Researcher: How does an antibody grip a site where a largely nonpolar loop, with backbone groups open to hydrogen bonding, lies beside charged strands? The target is a ferrous iron transporter FeoA-like domain-containing protein from Verrucomicrobiae.

Target: MSDHKSLGQLAVGESAILDEMALPEAASMRLQEMGLLPGASIRLVRRAPLGCPMEFEVAGSRLAIRVSDASNIFVQ

Starting Fv, heavy chain (HC) and light chain (LC): VH: QVQLVQSGAEVKKPGASVKVSCKASGYISTNSYFHWVRQAPGQGLEWMGEINPNNGGTNYNEKFNTRVTMTRDTSTSTVYMELSSLRSEDTAVYYCVLDTQVGGGPFVLYWGQGTTVTVSS VL: DIQLTQSPSFLSASVGDRVTITCSASTSVNYIEWYQQKPGKAPKLLIYTTSNLDSGVPSRFSGSGSGTEFTLTISSLQPEDFATYYCHQASGSPSTFGQGTKLEIK

In silico complex, binder last:
């Protein structure tokens, strides 16, 4: 794995530019259909108290991602 | 409001398995996860893993990965945690915990009442 | 695993006292949660995302910190605050709890 920062490492309110995903193909395809494409801007909106899920904003829409998946989604 | 009701106390021998249920009443959003957290007598809290009740996807604490299985039954709004190859150090209270979101607002946390599992020879 | 170490592990205090509990992480974490637990009961969330009060939690509770050092403060201790307090992190997997701080009446 590279030394890339992941979505799991974002602070609330922080924005980043999506780079790549290291997830199973089905999970990657679902997220890409929701707008998580390379080059997309993504912002962490809030976070559940036990850590899952994390709620993000991308392309004006909200989506929730479990922390383990977010830790395998990398930003520039 | 959501309420989580867990199955009753269990006494087991070493080497056996235990399956604890956690039934949710009330609405659970699609942005929800169930967690299992245990607490040995006189000790702190230990996260065991999580399950997404909508798709059944799981993530386990590696400490338990070979012995724990988490499942759900969507028709009854129930999640299960099964721990196999029990040892005396598995004696604990087992909590189910729900992280859920209401109406696009903040996440809310609900705890079950706990299930005491005693493993004794 | 990210280890959380609370200080002190045990604290004796009087009603009206200001109490501070520290949580130290073995590596930097983004946020800390604080839980209160009374004997025979499930933990109750007090603070999420380091400094935000959960609904219904009295304003005498506050949280702060960043990086590896975090605190929970009770500004004026009340009789119902005698409990065990746990910090928690979910920045790394697995999520982990501190060992707890037992707060008893003097």
């Amino acid at each position: 794995m590279s030394d890339h920062k992941s979505l799991g490492q974002l602070a609330v309110g922080e924005s980043a530019i999506l780079d790549e995903m290291a997830l199973p193909e089905a999970a990657s395809m679902r997220l890409q259909e929701m707008g998580l494409l390379p080059g997309a801007s993504i912002r962490l909106v809030r976070r559940a108290p036990l850590g899952c899920p994390m709620e993000f904003e991308v392309a004006g829409s909200r989506l929730a991602i479990r922390v383990s998946d977010a830790s395998n989604i990398f930003v520039q | 409001q959501v309420q989580l009701v867990q199955s009753g106390a269990e006494v087991k021998k070493p080497g056996a398995s235990v399956k604890v249920s956690c039934k949710a009443s009330g609405y659970i959003s699609t942005n929800s996860y169930f967690h299992w957290v245990r607490q040995a007598p006189g000790q702190g809290l230990e996260w065991m893993g999580e399950i997404n009740p909508n798709n059944g996807g799981t993530n386990y604490n590696e400490k338990f990965n070979t012995r724990v299985t988490m499942t759900r039954d969507t028709s009854t709004s129930t999640v299960y945690m099964e721990l196999s190859s029990l040892r005396s150090e598995d004696t604990a209270v087992y909590y189910c915990v729900l992280d859920t979101q209401v109406g696009g607002g903040p996440f809310v946390l609900y705890w079950g009442q706990g299930t005491t599992v005693t493993v004794s020879s | 695993d990210i280890q959380l170490t609370q200080s002190p592990s045990f604290l004796s205090a009087s009603v009206g006292d200001r109490v501070t509990i520290t949580c130290s992480a073995s590596t930097s974490v983004n946020y800390i949660e604080w839980y209160q637990q009374k004997p025979g009961k499930a933990p109750k969330l007090l603070i999420y995302t380091t400094s935000n009060l959960d609904s219904g939690v009295p304003s005498r509770f506050s949280g702060s910190g960043s990086g590896t050092e975090f605190t929970l403060t009770i500004s004026s201790l009340q009789p119902e605050d005698f409990a065990t307090y746990y910090c928690h992190q979910a920045s790394g997997s697995p999520s982990t709890f501190g060992q707890g701080t037992k707060l008893e009446i003097k």

Modeller: It has to balance nonpolar contact with polar pairing. The structures and effects here come from a structural model, so they are plausible but untested predictions. Numbering is sequential along each chain, and antibody residues carry HC or LC.

Researcher: Take HC Y33L + LC N30S. HC Tyr33 rests against target Cys52, Pro53 and Arg66, while LC Asn30 touches target Gln9 and hydrogen-bonds to its backbone. What happens?

Modeller: The variant ranks worse than the start. It has no reliable pose, so neither swap can be singled out.

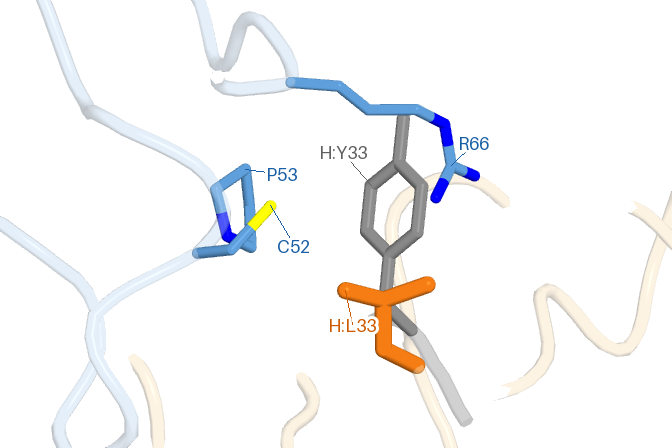
HC Y33L beside target Cys52, Pro53 and Arg66, with the old side chain gray, the new one orange and the target blue. Each close-up shows one of several predicted models, with close polar atoms joined by dashes; the discussion ignores those that don't recur across predictions.

Researcher: And HC E50L + LC A90Q? HC Glu50 contacts target Cys52, and the LC Ala90 backbone bonds to target Arg47.

Modeller: The calculation disfavors this pair. Its placement is uncertain, leaving no contacts to explain why.

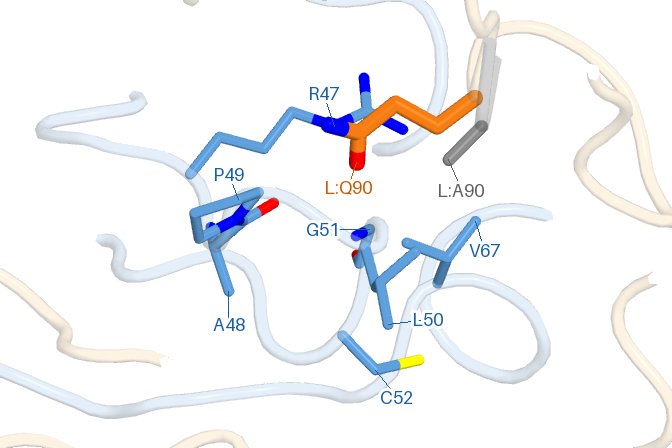
LC A90Q laid onto the earlier design's pose, near target Arg47 through Cys52.

Researcher: What about LC Y31E? That CDR-L1 tyrosine lies against target Ala11 and Val12 and bonds to the Val12 backbone.

Modeller: Predicted affinity increases greatly, making this the best design so far. LC Glu31 still touches Val12 and bonds to its backbone. LC Asn30 now reaches Ala11, LC Thr49 meets Val12, and HC Phe107 meets target Pro49. Removing the bulky ring may let the neighbors settle closer.

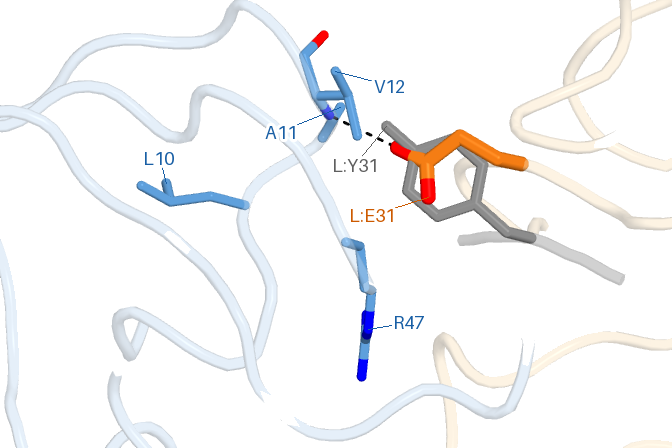
LC Y31E with target Ala11, Val12 and Arg47.

Researcher: On that background, HC Q101K replaces a CDR-H3 glutamine that hydrogen-bonds to target Glu55. How does it fare?

Modeller: It ranks far worse. The lysine forms a salt bridge with Glu55, and LC Glu31 forms one with target Arg47. However, LC Glu31 loses its Val12 backbone bond, and HC Phe107 leaves target Arg47 and Pro49. The charge pairs apparently cannot repay the disturbed fit.

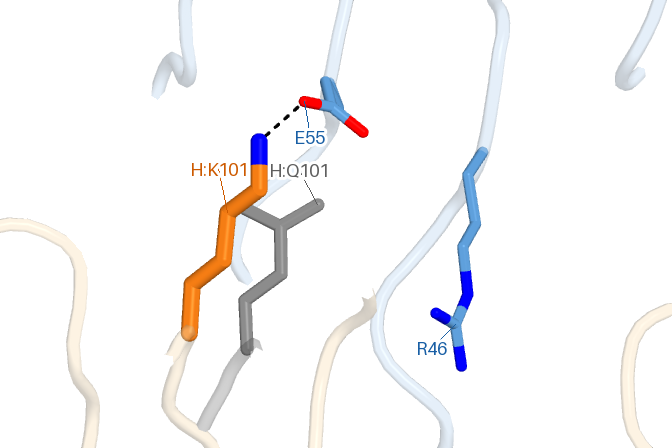
HC Q101K with target Arg46 and Glu55.

Researcher: In the best design so far, LC Asn30 bonds to the backbone of target Gln9 and Leu10 and touches Ala11. What does LC N30F do?

Modeller: It is predicted to weaken binding greatly. No dependable pose emerges, but phenylalanine cannot make the amide's hydrogen bonds, a plausible cost.

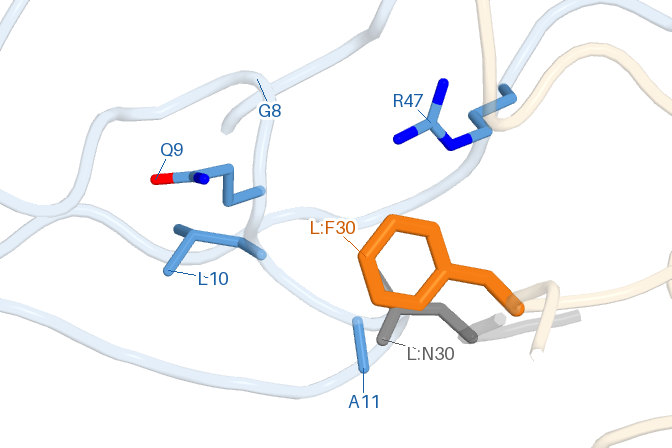
LC N30F with target Gln9, Leu10 and Ala11.

Researcher: Consider HC G57Y + LC H88Q. HC Gly57 only grazes target Arg66, and LC His88 sits against target Leu50.

Modeller: The calculation favors the pair, and both swaps carry forward. HC Tyr57 lies against Arg66 and hydrogen-bonds to target Ser68, while LC Gln88 bonds to the target Pro49 backbone. LC Ala90 picks up Leu50, though HC Tyr33 loses Arg66, HC Glu50 loses target Cys52, and LC Leu45 loses Pro49. The new hydrogen bonds may outweigh those losses, but the credit cannot be divided.

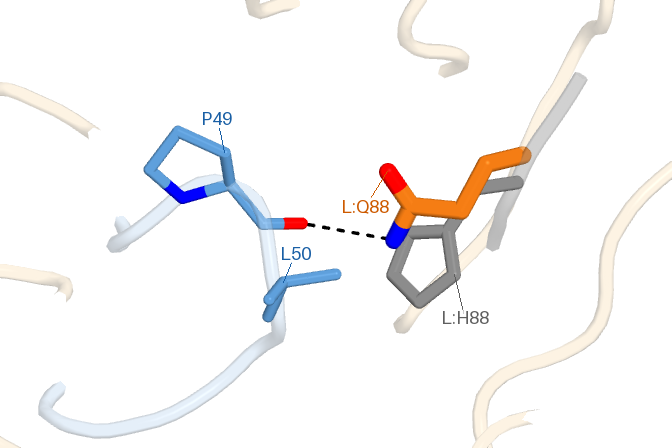
LC H88Q with target Pro49 and Leu50.

Researcher: How about HC G105P + LC E31L? HC Gly105 brushes target Arg46, and LC Glu31 holds target Val12 and its backbone.

Modeller: Predicted affinity decreases sharply, and the pose is unresolved. Leucine cannot hydrogen-bond through its side chain, and proline may distort CDR-H3; either could be responsible.

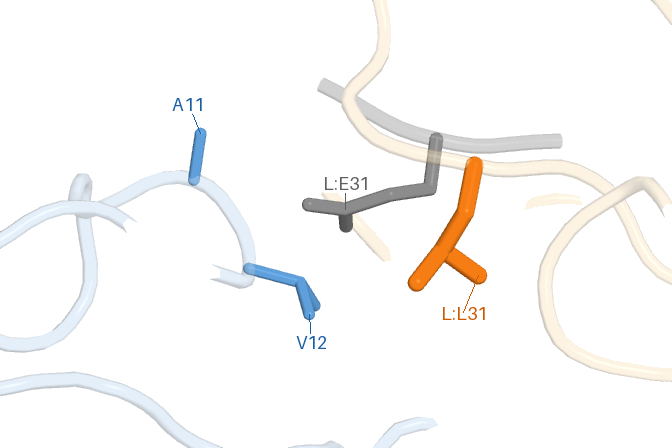
LC E31L with target Ala11 and Val12.

Researcher: In CDR-L3, LC Ser91 scarcely reaches target Arg47, and LC Ser95 scarcely reaches target Leu50. What comes of LC S91Y + LC S95R?

Modeller: This variant ranks better and becomes the best design so far. LC Tyr91 meets target Gln9, while LC Arg95 lies along Leu50 and bonds to its backbone. HC Glu50 regains target Cys52, LC Leu45 regains target Pro49, and the HC Gly105 backbone bonds to target Arg46. Together, the longer side chains probably span gaps that the serines leave open.

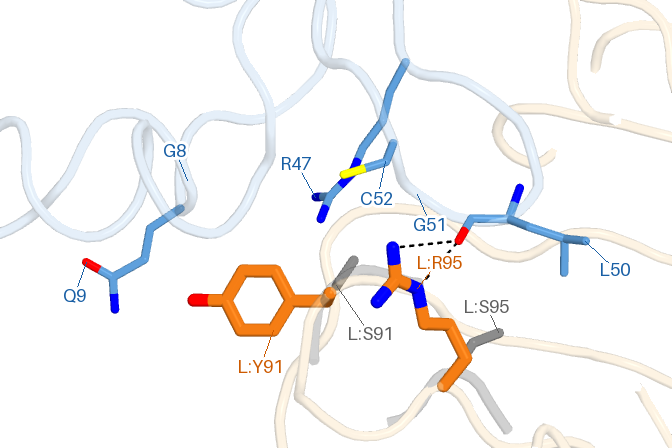
LC S91Y + LC S95R with target Gln9, Arg47 and Leu50.

Researcher: LC N30D puts a carboxylate in place of the amide that bonds to the target Gln9 and Leu10 backbone. What is the result?

Modeller: The calculation strongly disfavors it. LC Asp30 shifts to target Ala11 and Val12, bonding to the Val12 backbone, and both it and LC Glu31 form salt bridges with target Arg47. LC Tyr91 gains Ala11, but HC Tyr57 loses target Arg66 and Ser68, and HC Glu50 loses target Cys52. Aspartate cannot donate hydrogen bonds as asparagine does, which may push the antibody into a poorer position.

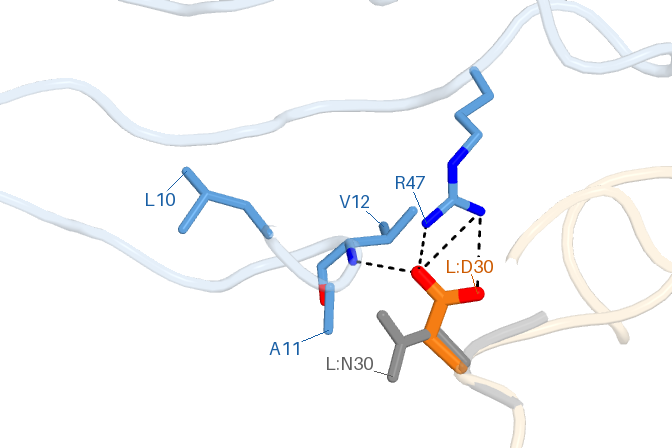
LC N30D with target Leu10, Ala11, Val12 and Arg47, the old binder laid onto the new pose.

Researcher: And HC Y57N + HC D99T? HC Tyr57 engages target Arg66 and Ser68, while HC Asp99 touches target Ala48 and bonds to the Leu50 backbone.

Modeller: Predicted affinity decreases. HC Asn57 keeps Arg66 without Ser68, and HC Thr99 bonds to the target Cys52 backbone instead. HC Phe107 loses target Arg47 and Pro49, and LC Gln88 loses its Pro49 bond. The hold on this loop seems to slacken, though either swap could matter.

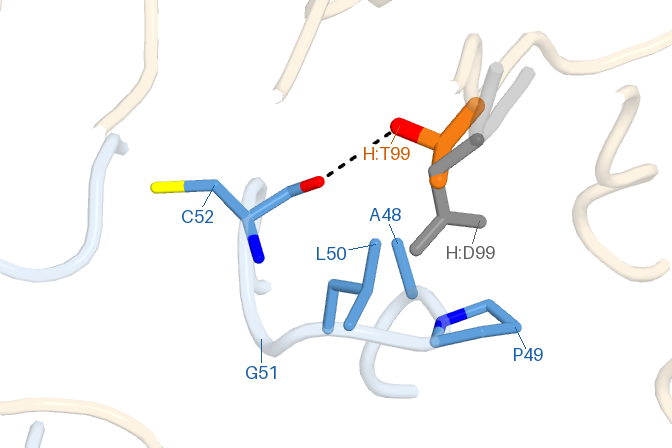
HC D99T with target Ala48 through Cys52.

Researcher: HC Phe107 spreads across target Arg46, Arg47, Ala48, Pro49 and Pro53. Where does HC F107V land?

Modeller: It ranks worse. Valine reaches only Pro49, HC Leu109 loses that proline, and the HC Gly104 backbone lets go of Arg46. Valine is probably too small to cover the patch and brace the surrounding CDR-H3.

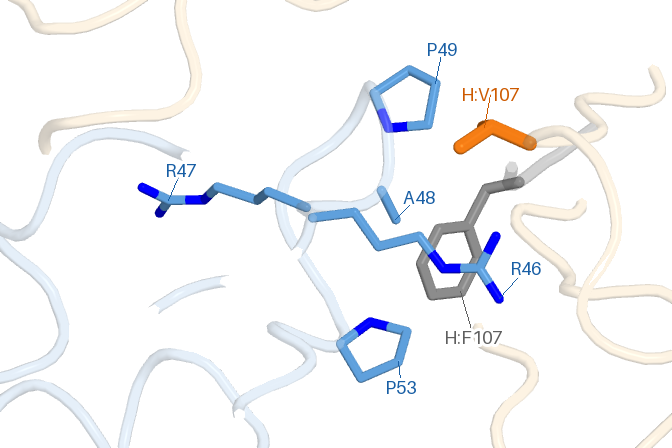
HC F107V with target Arg46 through Pro49 and Pro53.

Researcher: What of HC Y33S + HC Q101P? HC Tyr33 covers target Cys52 and Pro53, and HC Gln101 bonds to target Glu55.

Modeller: Binding is predicted to weaken substantially. HC Ser33 keeps only Cys52, and HC Pro101 drops Glu55, just skimming target Arg46. HC Asn31 gains target Ala64, but HC Gly104 loses Arg46 and HC Phe107 loses target Pro49. The missing ring, the missing amide and a stiffer loop could all contribute.

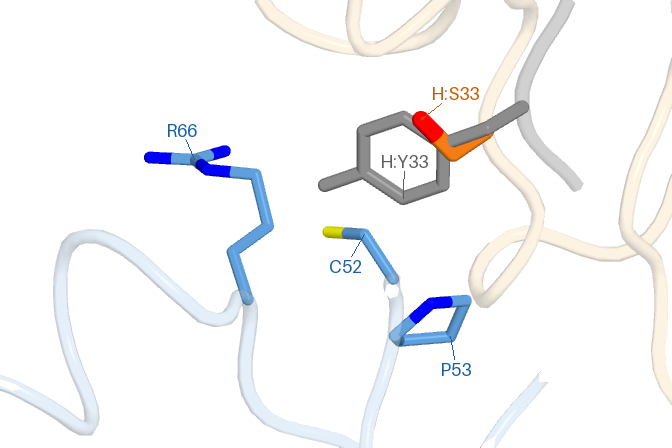
HC Y33S with target Cys52, Pro53 and Arg66.

Researcher: Take HC G105K + LC N30A. The HC Gly105 backbone bonds to target Arg46, and LC Asn30 touches target Ala11 and bonds to the Gln9 and Leu10 backbone.

Modeller: The pair is heavily disfavored by the calculation. HC Lys105 preserves the Arg46 bond, whereas LC Ala30 retains only Ala11. Losing the amide fits the other results at LC position 30, though lysine near an arginine may also cost something.

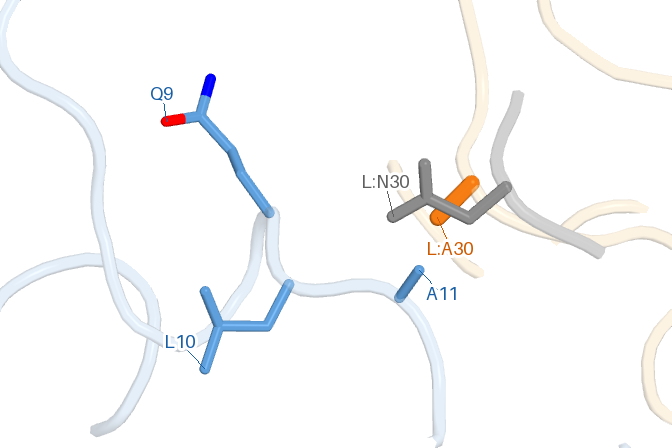
LC N30A with target Gln9, Leu10 and Ala11.

Researcher: And LC E31S + LC A90S? LC Glu31 holds target Val12, while LC Ala90 touches target Leu50 and bonds through its backbone to Arg47.

Modeller: This variant ranks worse. LC Ser90 keeps the Arg47 bond and adds bonds to the backbone of target Pro49, Leu50 and Gly51, but LC Ser31 makes no lasting contact. Losing Val12 may outweigh the gain, or burying a hydroxyl may itself be costly.

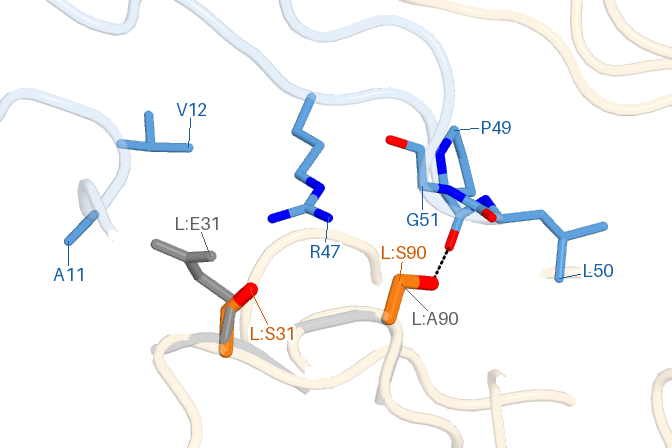
LC E31S + LC A90S with target Val12, Arg47 and Pro49 through Gly51.

Researcher: What does HC G105A do, given that glycine's backbone bond to target Arg46?

Modeller: Predicted affinity is essentially unchanged, so the glycine stays. Alanine only skirts Arg46, suggesting that this bond contributes little.

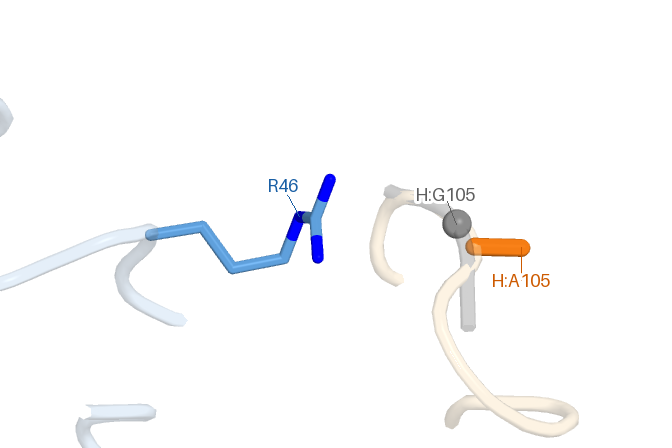
HC G105A with target Arg46.

Researcher: Which design ranks best overall?

Modeller: The one carrying HC G57Y + LC Y31E + LC H88Q + LC S91Y + LC S95R. It ranks far better than the start, with a confidently modelled interface.

Its sequence: VH: QVQLVQSGAEVKKPGASVKVSCKASGYISTNSYFHWVRQAPGQGLEWMGEINPNNGYTNYNEKFNTRVTMTRDTSTSTVYMELSSLRSEDTAVYYCVLDTQVGGGPFVLYWGQGTTVTVSS VL: DIQLTQSPSFLSASVGDRVTITCSASTSVNEIEWYQQKPGKAPKLLIYTTSNLDSGVPSRFSGSGSGTEFTLTISSLQPEDFATYYCQQAYGSPRTFGQGTKLEIK

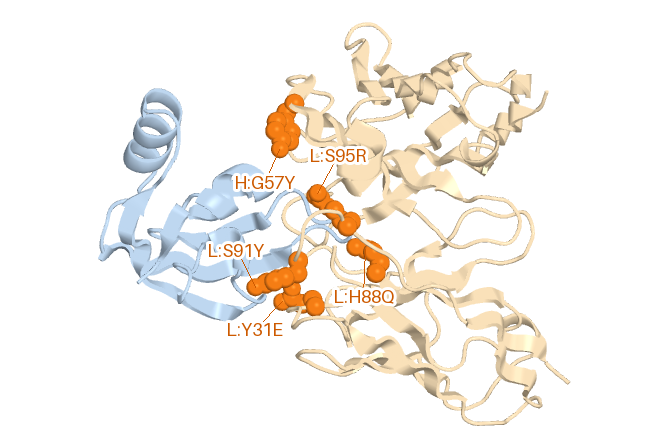
The whole final complex, target pale blue and binder pale orange, with side chains that differ from the start as orange spheres.

Researcher: So what does this target want from a binder?

Modeller: The predictions favor enclosing the target's Ala48 to Pro53 loop with nonpolar surface while pairing its backbone. HC Phe107 supplies a broad ring, supported by HC Tyr33, HC His35, HC Val97 and HC Leu109. HC Asp99, LC Gln88 and LC Arg95 supply the hydrogen bonds.

Along target Gln9 to Val12, they favor a neutral amide at LC position 30 and glutamate at LC position 31. Opposite target Glu55, glutamine at HC position 101 is preferred to lysine. Tyrosines at HC position 57 and LC position 91 extend the interface, though each is favored only as part of a pair.

They argue against replacing LC Asn30, shrinking HC Phe107, or adding salt bridges at the expense of existing backbone bonds and close fit.